Researcher: The target is an anti-sigma factor antagonist from Streptomycetaceae: MFSVEVRQEERGTVLVLRGELDFDSAVQLDEAGHRGPGAAASGPVVVDLAALTFCDSSGISALLRLYRDLSAQGRALRLAAVPPTVRRLFTLTGLDQIFTVHADVHEALAAAPAGPDTAPGAGAPAPQNRKESA

The starting binder is a nanobody, numbered sequentially along its chain: EVQLVESGGGVVQPGGSLRLSCAASGFVFITYDMSWVRQAPGKGPEWVSSIDPLGGGTYYADSVKGRFTISRDNSKNTLYLQMNSLRPEDTALYYCARELDPGNGEFDKSSQGTLVTVSS

How does it sit?

Modeller: Mostly against the target's helix from Ser57 to Arg68. The binder's Thr31, Pro53 and Leu54 gather around target Leu64, and its Asp33 forms a salt bridge with target Arg65. Binder Tyr59 rests on Phe23 in a target loop. All structures and binding outcomes here are computed, not measured.

Researcher: If the binder carried glycine 55 to glutamate and tyrosine 59 to tryptophan, would binding get stronger? Gly55 grazes target Ser61, and Tyr59 meets target Phe23.

Modeller: No, it is predicted to weaken greatly. No reliable pose emerges, so contacts cannot show which mutation is responsible.

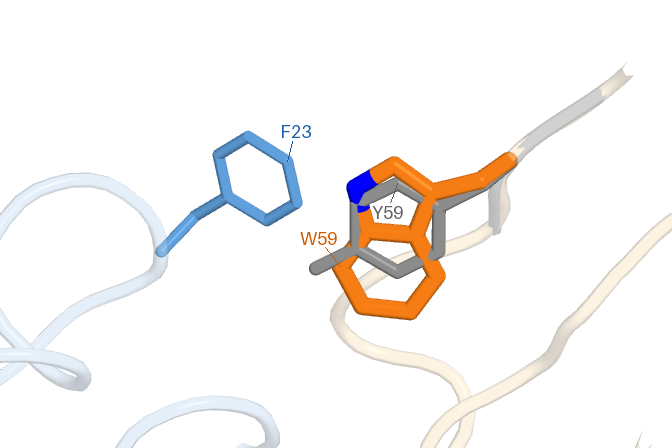
Tyrosine 59 to tryptophan beside target Phe23, with the old side chain gray, the new one orange and target residues blue. Throughout, dashed lines are the polar contacts of just the one model drawn; the text counts only contacts that most of the models share.

Researcher: Does tyrosine 32 to arginine, with tyrosine 59 to phenylalanine, strengthen binding? These tyrosines lie against target Arg68 and Phe23, respectively.

Modeller: No, predicted binding gets much weaker, and the pose is uncertain. The new arginine may repel target Arg68, though this pair doesn't isolate it.

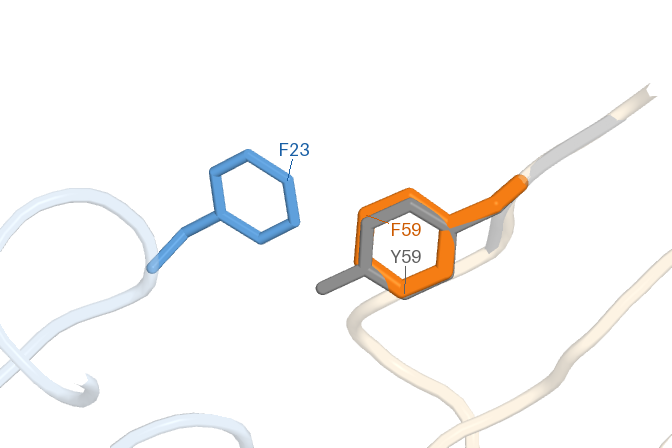
Tyrosine 59 to phenylalanine beside target Phe23.

Researcher: What's glycine 57 to aspartate likely to do? Gly57 only brushes target Phe23 and Ser58.

Modeller: Likely enhance binding, so this variant becomes the reference for comparison. Asp57 packs against target Phe23 and hydrogen-bonds to target Ser58, while the pose shifts and binder Pro53 leaves target Arg65. A short polar side chain seems to use space that glycine leaves empty.

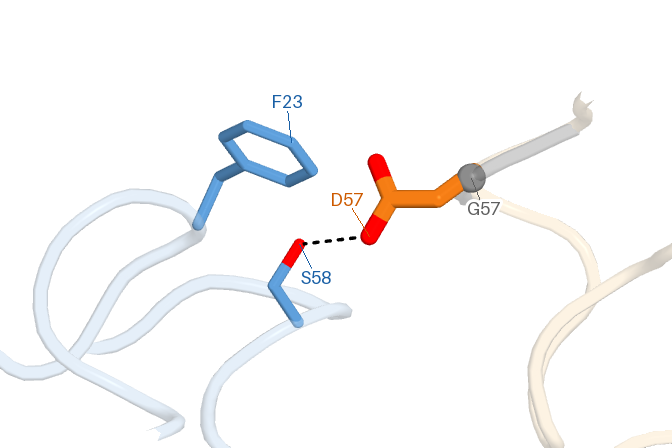
Glycine 57 to aspartate with target Phe23 and Ser58.

Researcher: Suppose someone changed leucine 100 to glutamine. Would that be an upgrade? Leu100 has a backbone hydrogen bond to target Arg68.

Modeller: No, more of a wash in the predictions, and the reference stays. The bond survives a shift in pose, plausibly because it doesn't need the leucine side chain.

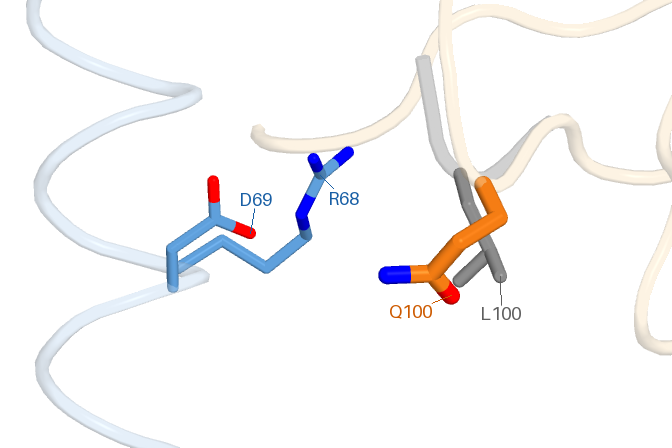
Leucine 100 to glutamine with target Arg68 and Asp69.

Researcher: Is binding lower or higher after glutamate 106 to tryptophan? Glu106 has no consistent contact with the target.

Modeller: Lower, as modelled. Trp106 finds no lasting partner either. The pose moves, but the contacts don't explain the loss.

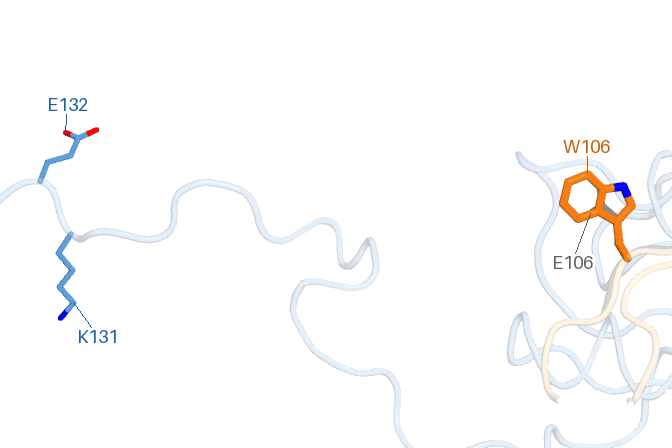
Glutamate 106 to tryptophan with target Lys131 and Glu132.

Researcher: Would aspartate 33 to glutamine plus aspartate 57 to glutamine count as affinity-maturing? Asp33 pairs with target Arg65, and Asp57 engages target Phe23 and Ser58.

Modeller: No, predicted affinity erodes sharply, leaving no dependable pose. Neutral glutamine cannot keep the salt bridge and may be too long at position 57. Either could matter.

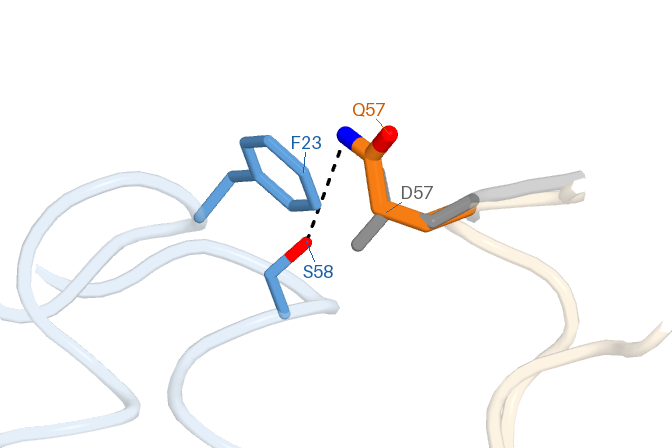
Aspartate 57 to glutamine with target Phe23 and Ser58.

Researcher: If the binder carried arginine 98 to methionine, would binding get stronger? Arg98 just skims target Pro125.

Modeller: No, it is expected to weaken instead. Met98 makes no persistent target contact, and the pose shifts. Binder Asp101 moves away from the like charge of target Asp69, which ought to help, so the contacts leave this unexplained.

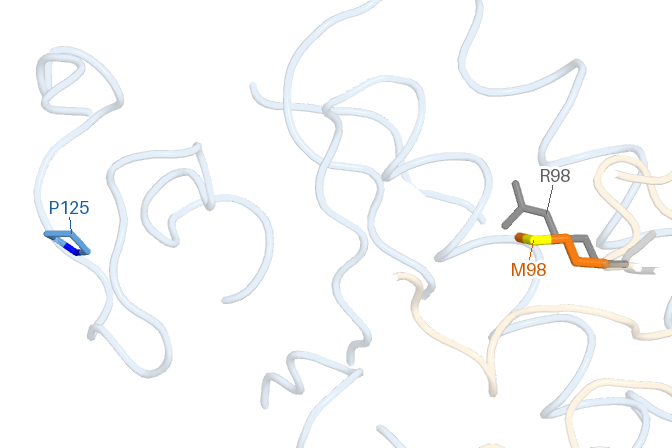
Arginine 98 to methionine with target Pro125.

Researcher: Does tyrosine 59 to phenylalanine, with proline 102 to glutamine, strengthen binding? Tyr59 sits on target Phe23, and Pro102 on target Arg65.

Modeller: Yes, it strengthens predicted binding, and both mutations join Asp57 in the reference. Phe59 still meets target Phe23, suggesting the ring suffices without its hydroxyl. Gln102 has no steady partner in this shifted pose, but binder Pro53 regains target Arg65. Neither mutation can take sole credit.

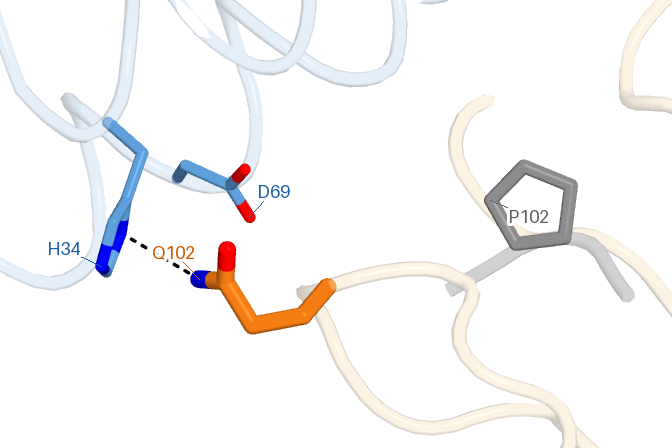
Proline 102 to glutamine with target His34 and Asp69.

Researcher: What are aspartate 57 to tryptophan and aspartate 108 to valine likely to do together? Asp57 contacts target Phe23 and Ser58, while Asp108 has no regular target contact.

Modeller: Likely diminish binding severely. The binder has no convincing placement. Tryptophan may be too bulky for the space aspartate occupies, though the valine could contribute.

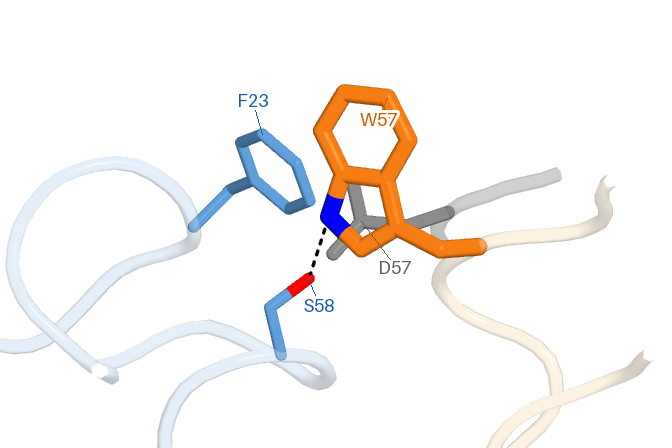
Aspartate 57 to tryptophan with target Phe23 and Ser58.

Researcher: Suppose someone changed leucine 54 to valine and aspartate 57 to isoleucine. An upgrade? Leu54 lies against target Ser57, Ile60 and Leu64, and Asp57 meets target Phe23 and Ser58.

Modeller: No, a predicted downgrade. In the altered pose, Val54 no longer reaches target Leu64, and Ile57 keeps target Phe23 but loses the hydrogen bond to Ser58. Both shorter reach and lost polarity are plausible costs.

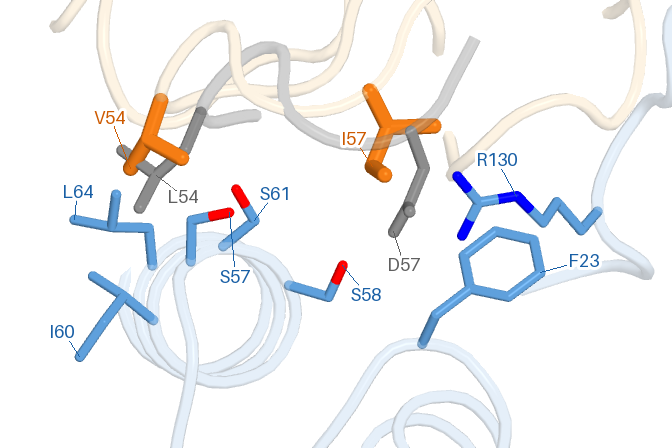
Leucine 54 to valine and aspartate 57 to isoleucine with target Phe23, Ser57, Ser58, Ile60, Ser61 and Leu64.

Researcher: Is binding lower or higher after aspartate 52 to serine? Asp52 touches target Ser61 and hydrogen-bonds to it.

Modeller: Neither; computed binding is essentially the same, and the reference keeps Asp52. Ser52 only grazes target Ser61 and Arg65, so that hydrogen bond appears dispensable.

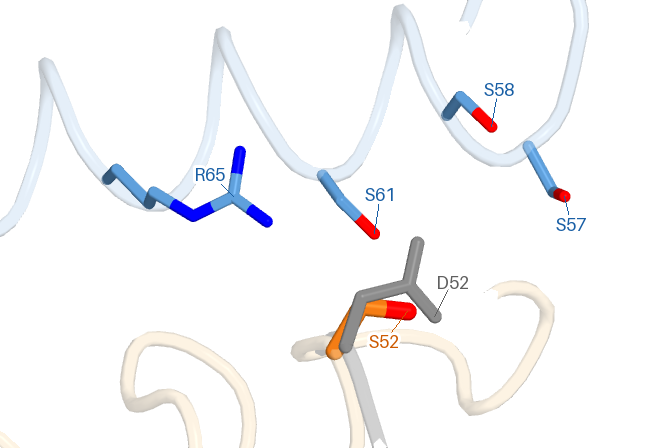
Aspartate 52 to serine with target Ser57, Ser58, Ser61 and Arg65.

Researcher: Would threonine 31 to aspartate be considered affinity-maturing? Thr31 nestles against target Leu64, Tyr67 and Arg68, with a backbone hydrogen bond to that arginine.

Modeller: No, it badly erodes predicted affinity, and no trustworthy pose remains. Despite the nearby arginine, pressing a charge against leucine and tyrosine probably costs too much in lost hydration.

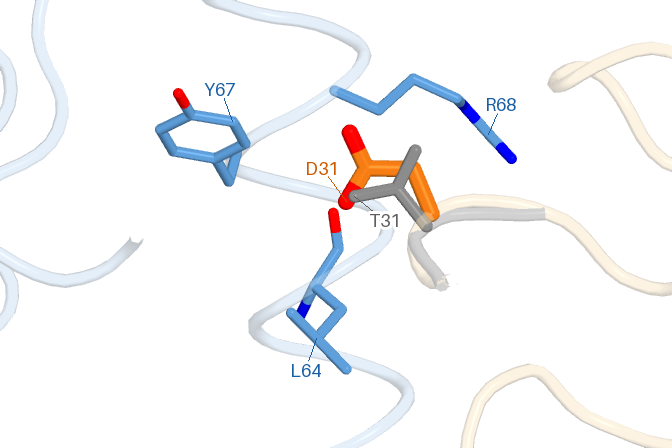
Threonine 31 to aspartate with target Leu64, Tyr67 and Arg68.

Researcher: If the binder carried aspartate 57 to serine and aspartate 101 to serine, would binding get stronger? Asp57 engages target Phe23 and Ser58. Asp101 forms a salt bridge with target Arg68 but lies near target Asp69.

Modeller: No, it would weaken, by the predictions. Binder Ser57 keeps both contacts, while Ser101 merely brushes target His34, Arg68 and Asp69. Elsewhere, binder Ile30 and Pro53 come off target Leu64 and Arg65, respectively, and binder Asp52 loses its hydrogen bond. The missing salt bridge may matter, but the mutations' effects can't be separated.

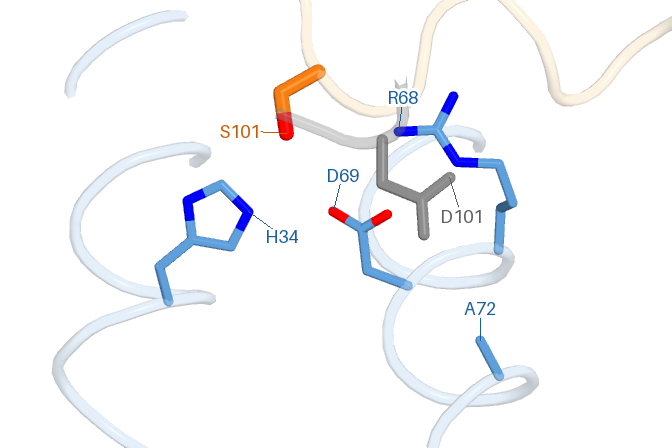
Aspartate 101 to serine with target His34, Arg68, Asp69 and Ala72.

Researcher: Does leucine 54 to methionine strengthen binding? Leu54 touches target Ser57, Ile60 and Leu64, with a backbone hydrogen bond to target Ser61.

Modeller: Yes, modelled binding strengthens, and Met54 enters the reference. It keeps those contacts and adds packing against target Ser61, Thr93 and Leu95. Its longer, flexible side chain probably reaches further into this largely hydrophobic patch.

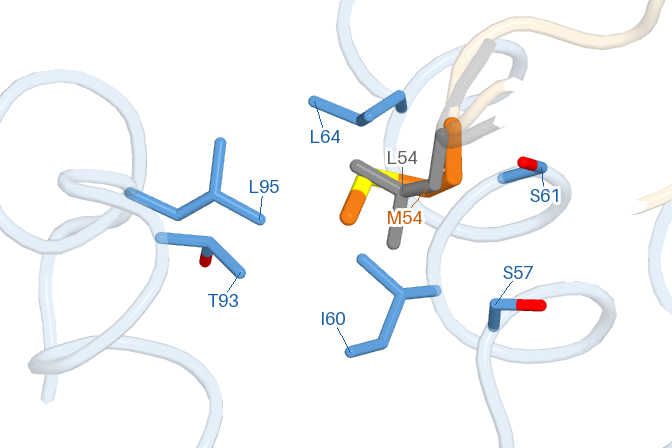
Leucine 54 to methionine with target Ser57, Ile60, Ser61, Leu64, Thr93 and Leu95.

Researcher: What are threonine 31 to aspartate and proline 53 to glutamine likely to do? Thr31 contacts target Leu64, Tyr67 and Arg68, and Pro53 covers target Ser61, Leu64 and Arg65.

Modeller: Likely diminish binding greatly, with the pose unresolved. Asp31 alone already gives a large predicted loss, so this says little about Gln53.

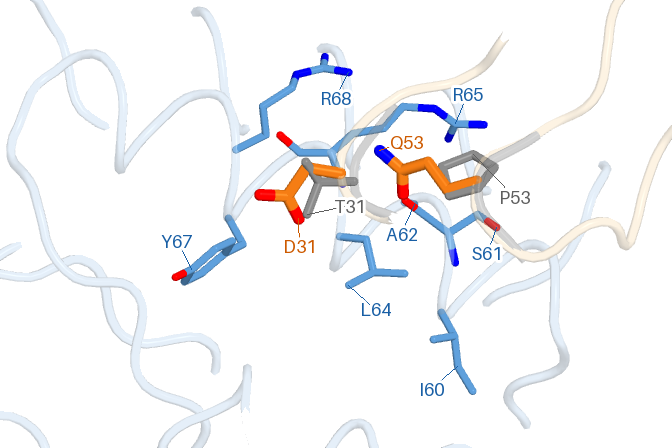
Threonine 31 to aspartate and proline 53 to glutamine with target Ser61, Leu64, Arg65, Tyr67 and Arg68.

Researcher: Suppose someone changed isoleucine 30 to phenylalanine and aspartate 52 to glutamine. Would that be an upgrade? Ile30 leans on target Leu64, and Asp52 hydrogen-bonds to target Ser61.

Modeller: No, a steep predicted downgrade, without a credible pose. Both replacements are larger and might crowd the target helix, but neither is isolated.

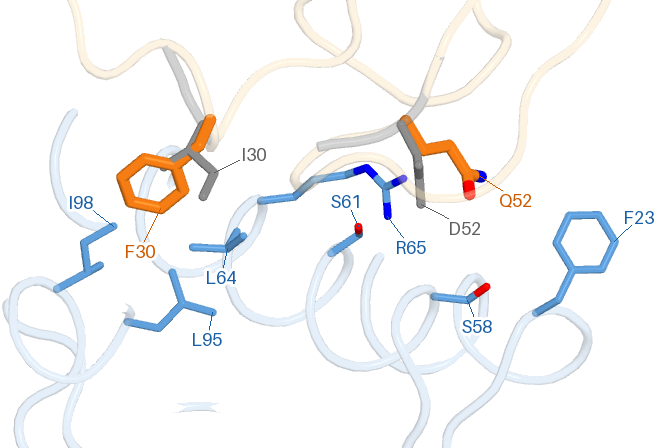
Isoleucine 30 to phenylalanine and aspartate 52 to glutamine with target Phe23, Ser58, Ser61, Leu64, Arg65, Leu95 and Ile98.

Researcher: Which design is best overall?

Modeller: The one carrying glycine 57 to aspartate, tyrosine 59 to phenylalanine, proline 102 to glutamine and leucine 54 to methionine. Its predicted binding is far better than the starting design's, and its interface is modelled with confidence.

Its sequence is: EVQLVESGGGVVQPGGSLRLSCAASGFVFITYDMSWVRQAPGKGPEWVSSIDPMGGDTFYADSVKGRFTISRDNSKNTLYLQMNSLRPEDTALYYCARELDQGNGEFDKSSQGTLVTVSS

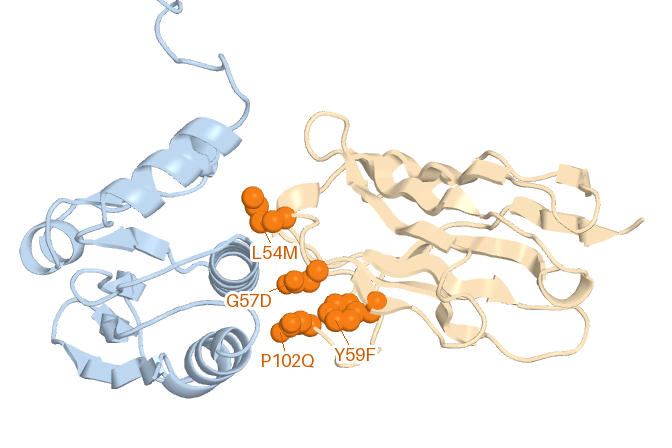
The whole final complex, with the target pale blue, the binder pale orange and side chains that differ from the start as orange spheres.

Researcher: What does this target want from a binder?

Modeller: The predictions favor close packing around target Leu64, supplied by binder Ile30, Thr31, Pro53 and Met54. Position 54 does best with a long, flexible hydrophobic side chain that also reaches target Thr93 and Leu95. By target Phe23 and Ser58, they favor a short hydrogen-bonding aspartate at binder position 57, alongside a phenyl ring at 59. Met54 and Asp57 are the gains supported by single mutations.

The target's arginines hold the rest. In the best design, Arg65 pairs with binder Asp33 and also touches binder Gln102, while Arg68 meets binder Tyr32 and makes backbone hydrogen bonds with binder Thr31 and Leu100. The binder tolerates serine at 52 and glutamine at 100.

The predictions argue against aspartate at binder position 31, and against methionine at 98 or tryptophan at 106, although those two positions hardly contact the target. With less certainty, since the evidence comes from paired mutations, they also disfavor removing the binder's charge at 33 or 101, placing arginine at 32, shortening 54, or adding bulk beyond the best design's at 30, 52, 55, 57 or 59.